Student: The target is the carrier domain of the non-reducing polyketide synthase dpfgA from Gibberella zeae.

Target sequence: SDHDQESTALLSLLSEHLNCSQGIPPDTRLGEIGLDSLVAIQLKSDVEKAFGKRLSLDTIDENLTFSDLYRMVLNHD

Starting nanobody: EVQLVESGGGLVQAGGSLRLSCVASGIIYSYDMMAWYRQPPGNERDWVATIIGSTPSYADSVKGRFTVSRDNAKNTLYLQMNSLEPEDTATYYCWDDRNEIWGQGTLVTVSS

Computed backbone of the complex, before any changes:
């Protein structure tokens, strides 16, 4: 479905910016896999382009977990 | 509200297999992130496997031996555990990311 494609696209996009090719525990802090201020800017830009979602740089920092990011991008009602 | 109920745990000899189930009592979506964790006796909860949509990932310690899968028609997450070792002894918990909930756990004991 469209949602499965979105999940795959998000994971692929994350692997382009972060060291997550081996799988990621949901509670992994993004700083542990390569997030810094520059990567956050690049990630924000690519996610917004791909999904049409706005991500706040104020909330994207090294302590954000993979689970948090996943919900921010692919949340649903 | 959503509740998760794990089942399928038990006593098994080393080298054996078990299949765990985690049944959700509410709405979960096929693209949700769900995971298995385990808590060995007297230790902290460790990540075992995650499934995101239909894409699985695994902790190094279980790769090649465990398989996570989901049956969306049954609202059920599975963990197939093969080639079990005594260090796999733990209470296994299901996690649903969307609702941020844990199941009650199911105990797996692997005897040598």
């Amino acid at each position: 479905s469209d949602h499965d494609q979105e999940s795959t696209a998000l994971l692929s996009l994350l692997s382009e910016h972060l060291n997550c090719s081996q799988g990621i525990p949901p509670d992994t802090r993004l700083g542990e896999i390569g997030l810094d201020s520059l990567v956050a800017i690049q990630l924000k830009s690519d996610v917004e382009k791909a999904f049409g979602k706005r991500l706040s740089l104020d909330t994207i920092d090294e302590n954000l977990t993979f689970s948090d990011l996943y919900r921010m991008v692919l949340n649903h009602d | 509200e959503v509740q998760l109920v794990e089942s399928g745990g038990g006593l098994v000899q080393a080298g054996g297999s078990l299949r765990l189930s985690c049944v959700a009592s509410g709405i979960i979506y096929s693209y949700d992130m769900m995971a298995w964790y385990r808590q060995p006796p007297g230790n902290e909860r460790d990540w075992v496997a995650t499934i995101i949509g239909s894409t699985p990932s695994y902790a190094d310690s279980v790769k090649g031996r465990f398989t996570v899968s989901r049956d969306n028609a049954k609202n059920t997450l599975y963990l197939q555990m093969n080639s079990l070792e005594p260090e796999d002894t733990a209470t296994y918990y299901c996690w649903d990311d969307r609702n941020e909930i844990w199941g009650q756990g199911t105990l797996v004991t692997v005897s040598s």

Tutor: All structures and binding effects here come from predicted complexes, not measurements.

Student: With each chain numbered sequentially, what do the binder replacements S57Q and D97E do?

Tutor: They are expected to enhance affinity, and this becomes the working design. In CDR2, Ser57 only grazes the target, whereas the longer Gln57 rests on target Gly23 and hydrogen-bonds to the Ile24 backbone. In CDR3, Glu97 gives up a hydrogen bond to target Ser67 but keeps the salt bridge with Arg71 and now packs against it.

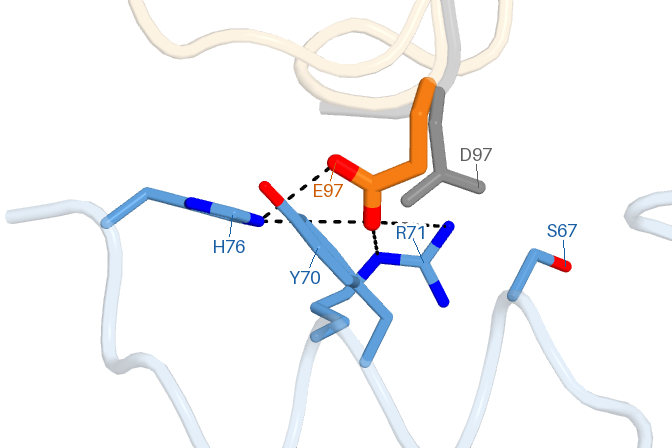
D97E, with the old side chain gray, the new one orange, and target Ser67, Tyr70, Arg71 and His76 blue. Throughout, dashed lines are the polar contacts of just the one model drawn; the text counts only contacts that most of the models share.

Student: What about Y31R, W95Y and E97D?

Tutor: Computed binding is about the same, so the working design stays. In CDR1, Arg31 adds a salt bridge to target Glu6 and bonds to Leu74 and Asn75. Asp97 regains the bond to target Ser67, but Tyr95 loses tryptophan's packing on target Pro26 and Ser67. Gains and losses may cancel.

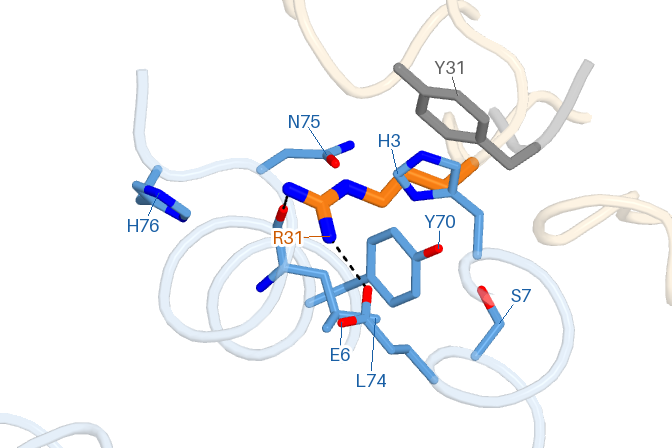
Y31R beside target His3, Glu6, Leu74 and Asn75.

Student: And I52P, Q57R and E100I?

Tutor: This variant is predicted to bind far worse and is dropped. It has no reliable placement, so explanations are tentative. Proline may distort CDR2 where Ile52 meets target Leu11, Phe66 and Tyr70, and isoleucine cannot reproduce Glu100's salt bridge to target Arg71.

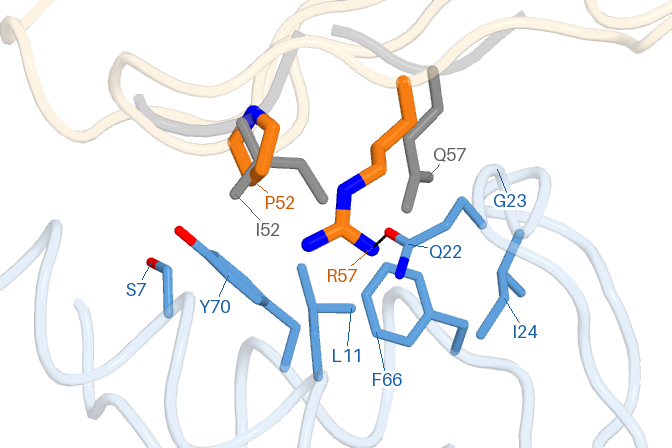
I52P and Q57R with target Leu11, Gly23, Ile24, Phe66 and Tyr70.

Student: How does the round with Q57D and E97F go?

Tutor: Computed binding goes down, and neither is kept. Asp57 preserves glutamine's contacts, while Phe97 lies against target Tyr70 and Arg71 without the salt bridge. Losing that polar pairing may outweigh the added packing.

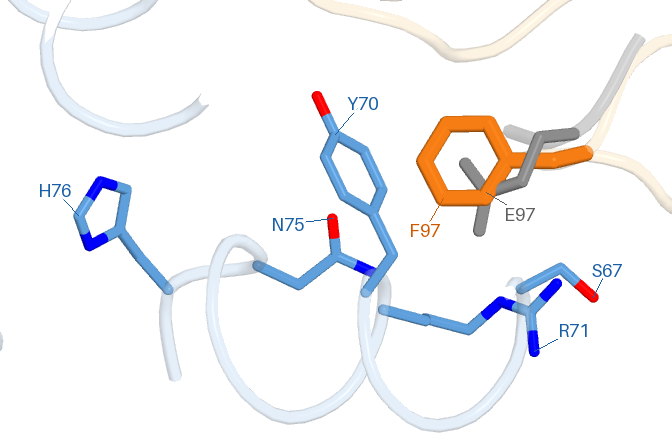
E97F near target Ser67, Tyr70 and Arg71.

Student: What follows from I52R, R98Y and E100F?

Tutor: A far poorer predicted binder, also discarded. Arg52 still touches target Leu11, but the binder shifts, and both this position and its Met33 lose target Phe66 and Tyr70. A charge probably suits that hydrophobic patch badly. Tyr98 adds packing on target His3, while Phe100 forfeits a salt bridge to target Arg71.

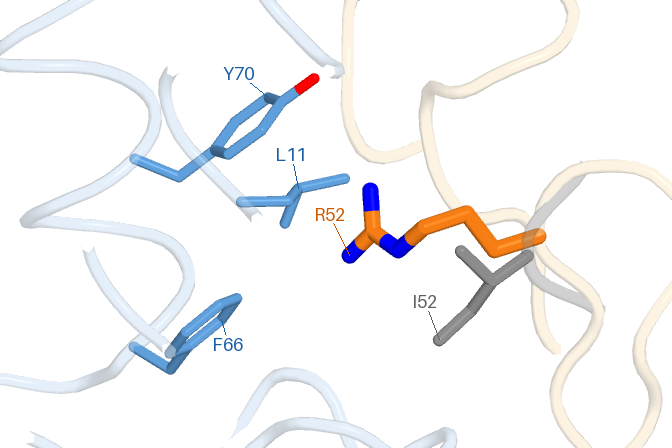
I52R with target Leu11, Phe66 and Tyr70, the old binder overlaid on the new pose.

Student: Suppose the replacements are Y31N, I52L and R98A?

Tutor: The design is predicted to bind better, and all three carry forward. Asn31 retains contact with target His3 and Tyr70, adding His76 and a bond to the Asn75 backbone. Leu52 covers the same patch as isoleucine, while Ala98 largely lets go of target His76. No single replacement can be credited.

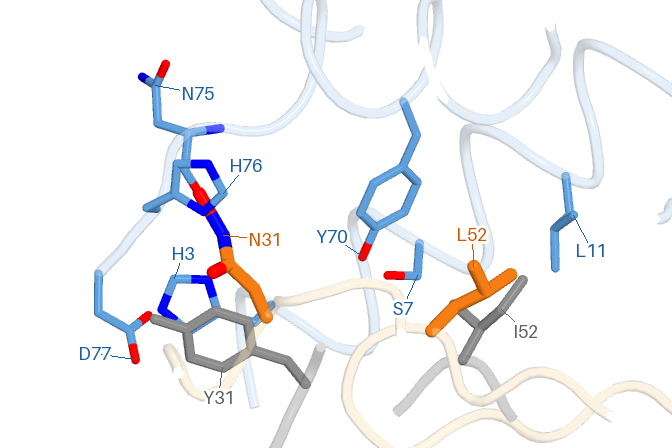
I52L and Y31N among target His3, Leu11, Tyr70, Asn75 and His76.

Student: What happens with Y29R, L52G and G53A?

Tutor: Computed binding falls sharply, so they are set aside. No trustworthy complex emerges. Glycine removes the side chain covering the hydrophobic patch, a plausible cause, though replacing Tyr29 against target His76 and Asp77, or the flexible Gly53, could also matter.

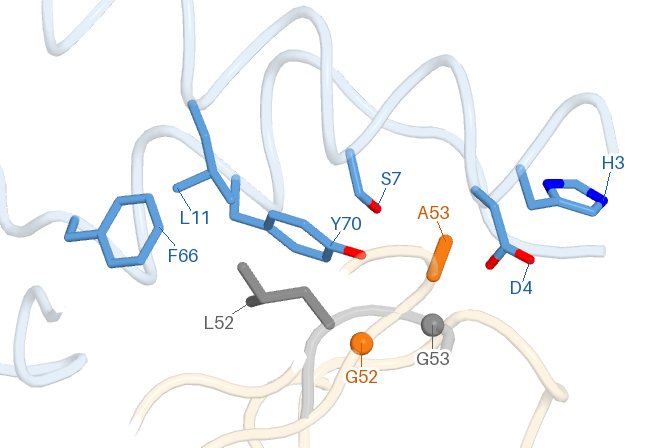
L52G and G53A overlaid on the earlier pose, with target Ser7, Leu11, Phe66 and Tyr70.

Student: And L52Y with E97N?

Tutor: The pair is expected to reduce affinity and is not adopted. Tyr52 holds target Phe66 and Tyr70 but trades Leu11 for Ser7. Asn97 exchanges the salt bridge for hydrogen bonds to target Arg71 and the Ser67 backbone, and binder Trp95 leaves target Pro26. Lost hydrophobic contact may contribute.

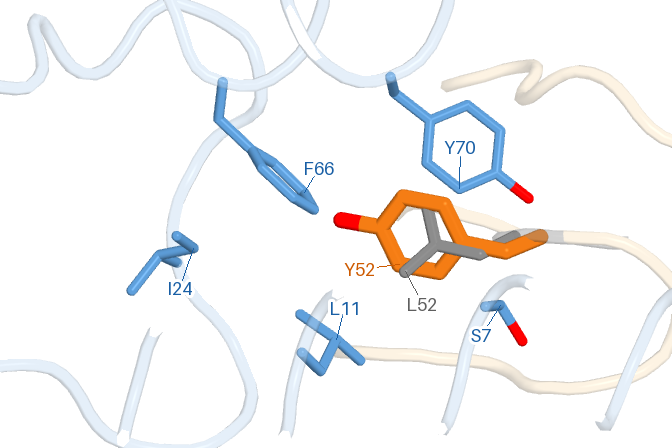
L52Y facing target Ser7, Leu11, Phe66 and Tyr70.

Student: How do Y29M, S30D and W95G fare?

Tutor: They make a poorer predicted binder and are left behind. None maintains target contact, whereas Tyr29 reached target His76 and Asp77, Ser30 bonded to that aspartate, and Trp95 covered target Pro26 and Ser67. Both salt bridges to target Arg71 also vanish, perhaps because tryptophan helps position CDR3.

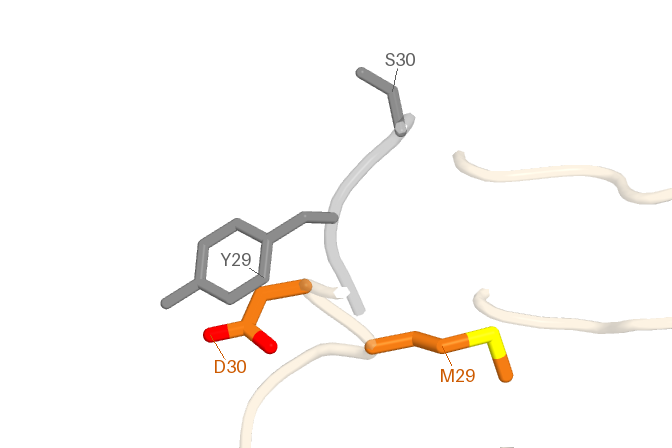
S30D and Y29M, the old binder overlaid on the new pose, with no target residue near enough to draw.

Student: What about S54D, Y58N and E97F?

Tutor: These are predicted to bind far worse and are rejected. Replacing Ser54, a hydrogen-bond partner of target Asp4, puts two negative charges together. Phe97 again sacrifices the salt bridge, and binder Leu52 loses target Leu11. Position 58 stays peripheral, so the other changes seem likelier causes.

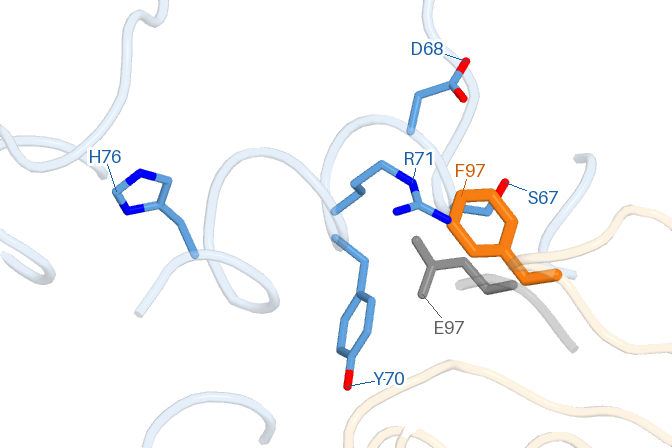
E97F beside target Ser67, Asp68, Tyr70 and Arg71.

Student: And a round with Y29R, G53D and T55I?

Tutor: Predicted affinity hardly moves, and the working design stands. Asp53 and Ile55 turn glancing contacts into closer ones along the target's first helix. However, Asp53 sits near the like charge of target Asp4, and Arg29 loses tyrosine's packing, possibly offsetting the gain.

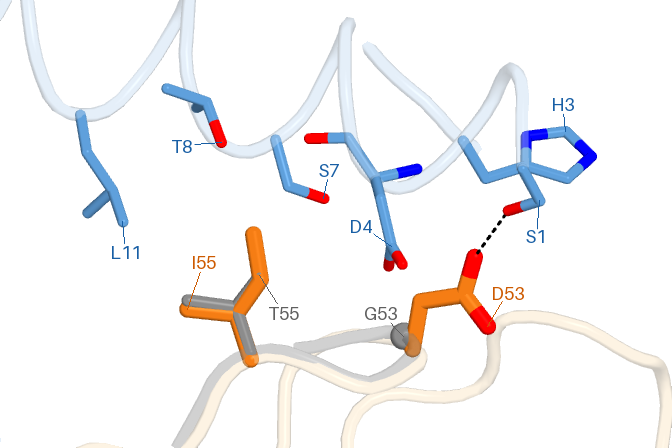
G53D and T55I along target His3, Asp4, Ser7 and Thr8.

Student: What do N31Y, L52Y and E97N give?

Tutor: Computed binding goes up, making this the working design. Tyr52 covers target Leu11, Phe66 and Tyr70 and adds a backbone-mediated bond with Thr8. Asn97 hydrogen-bonds to target Ser67 and Arg71, while Tyr31 gives up hydrogen bonds and lies against target His3, Leu74 and His76. Only Tyr31 distinguishes this from the earlier L52Y and E97N variant, so it helps in this setting, perhaps by seating the other two differently.

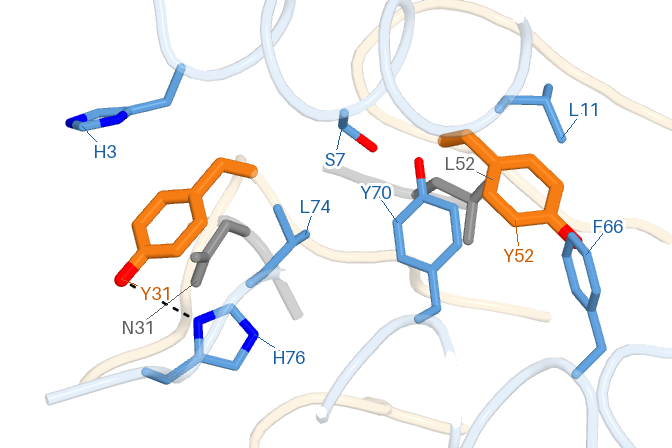
L52Y and N31Y with target His3, Leu11, Phe66, Tyr70 and Leu74.

Student: How about Y31S and G53H?

Tutor: They are expected to reduce affinity and are not retained. Small Ser31 makes hydrogen bonds but loses packing on target Leu74 and His76. His53 meets target His3 and Asp4 but lacks glycine's backbone bond to Ser7. Binder Thr55 also leaves target Leu11, suggesting that CDR2 is displaced.

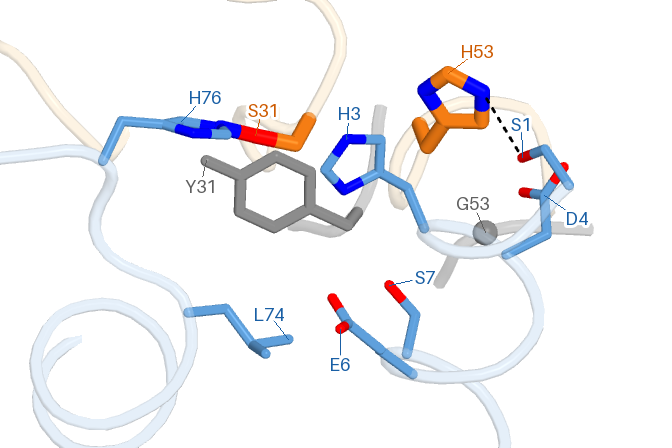
Y31S and G53H near target His3, Asp4, Ser7, Leu74 and His76.

Student: And Y52I, Q57T and A98R?

Tutor: Computed binding drops, so nothing carries forward. Ile52 keeps the hydrophobic patch, but CDR2's backbone bonds with target Ser7 and Thr8 disappear. Thr57 seems too short to bond to the backbone of target Cys20 and Ile24. Arg98 touches target Asn75 instead of His76.

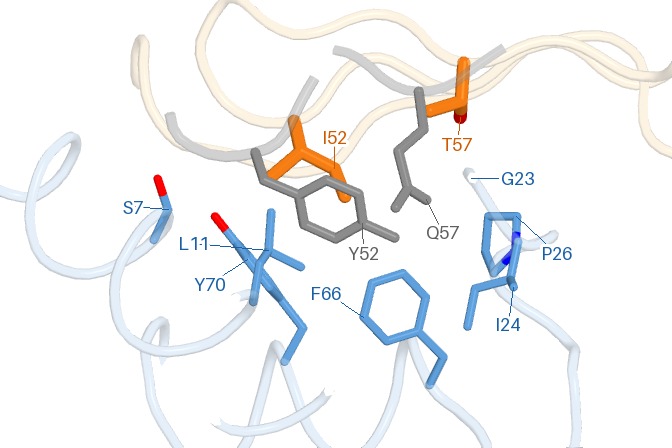
Y52I and Q57T with target Leu11, Gly23, Ile24, Phe66 and Tyr70.

Student: What is the effect of Y29L and Q57M?

Tutor: Expected affinity is essentially unchanged, as is the working design's standing. Position 29 has no stable contact either way. Met57 loses glutamine's hydrogen bonds but nestles against target Leu11, Ser21 and Gly23, which may compensate.

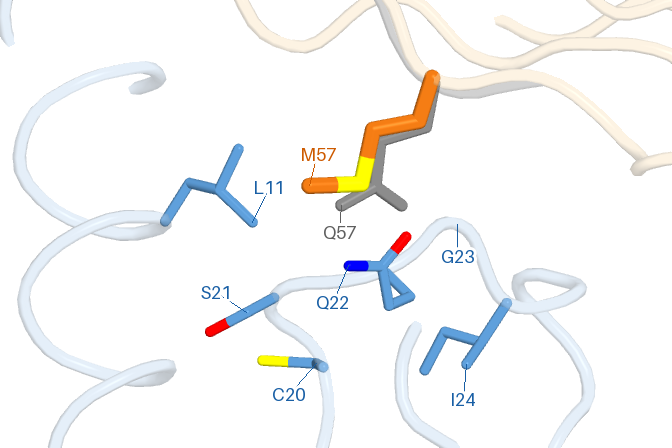
Q57M beside target Leu11, Cys20, Ser21, Gly23 and Ile24.

Student: What about Y31N, Q57M and E100V?

Tutor: It is a comparable predicted binder and is not adopted. Asn31 swaps some packing for bonds to target Glu6 and the Leu74 backbone, and Met57 again reaches target Leu11. Val100 loses the salt bridge to target Arg71 but also removes a like charge near Asp68. These trades may balance.

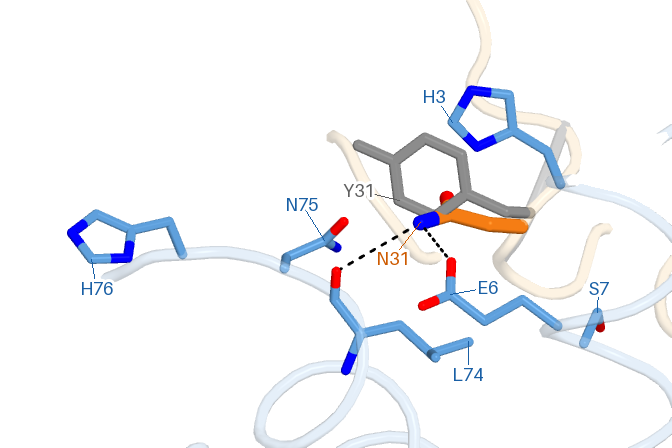
Y31N near target His3, Glu6, Leu74 and His76.

Student: And Y52I, Q57D and N97D?

Tutor: Computed binding goes down steeply, and the working design remains. With Ile52, the backbone bonds to target Ser7 and Thr8 are again absent. Asp57 bonds to target Gly23 instead of Cys20, while Asp97 gains a salt bridge to target Arg71. The contacts do not explain so large a drop.

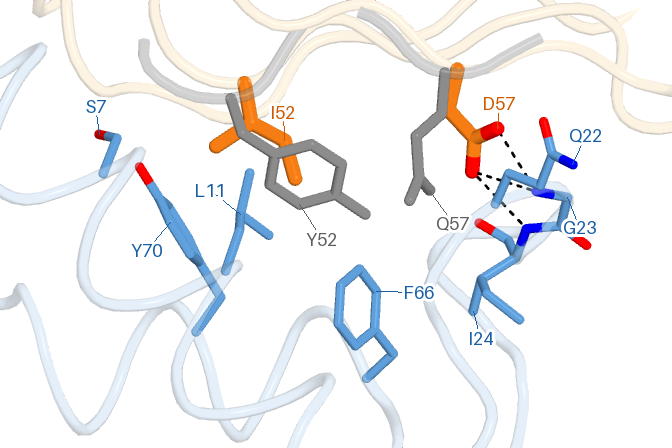
Y52I and Q57D among target Ser7, Leu11, Gly23, Ile24 and Tyr70.

Student: Which design is best overall?

Tutor: The one carrying I52Y, S57Q, D97N and R98A relative to the start. It is predicted to bind far better than the starting nanobody, with a confidently modelled interface.

Final sequence: EVQLVESGGGLVQAGGSLRLSCVASGIIYSYDMMAWYRQPPGNERDWVATIYGSTPQYADSVKGRFTVSRDNAKNTLYLQMNSLEPEDTATYYCWDNANEIWGQGTLVTVSS

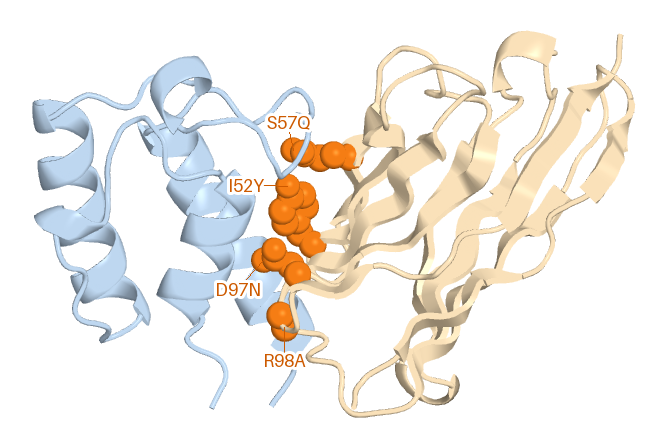
The final complex, with the target pale blue, the binder pale orange and side chains differing from the start as orange spheres.

Student: What does this target want from a binder?

Tutor: The predictions favor a sizeable hydrophobic residue at binder position 52 against target Leu11, Phe66 and Tyr70, with tyrosine doing well alongside binder Tyr31. Asparagine also serves at 31 in some combinations. Position 57 suits a long, neutral side chain, glutamine or methionine, beside target Gly23, and position 97 a polar partner for target Arg71. Binder Met33 and framework Trp47 pack around target Pro26, though neither is varied.

Designs fare poorly in the predictions with proline, glycine or arginine at 52, phenylalanine at 97, glycine at 95, or aspartate at 54 or 57. Each comes with other replacements, so treat these as cautions and judge combinations together.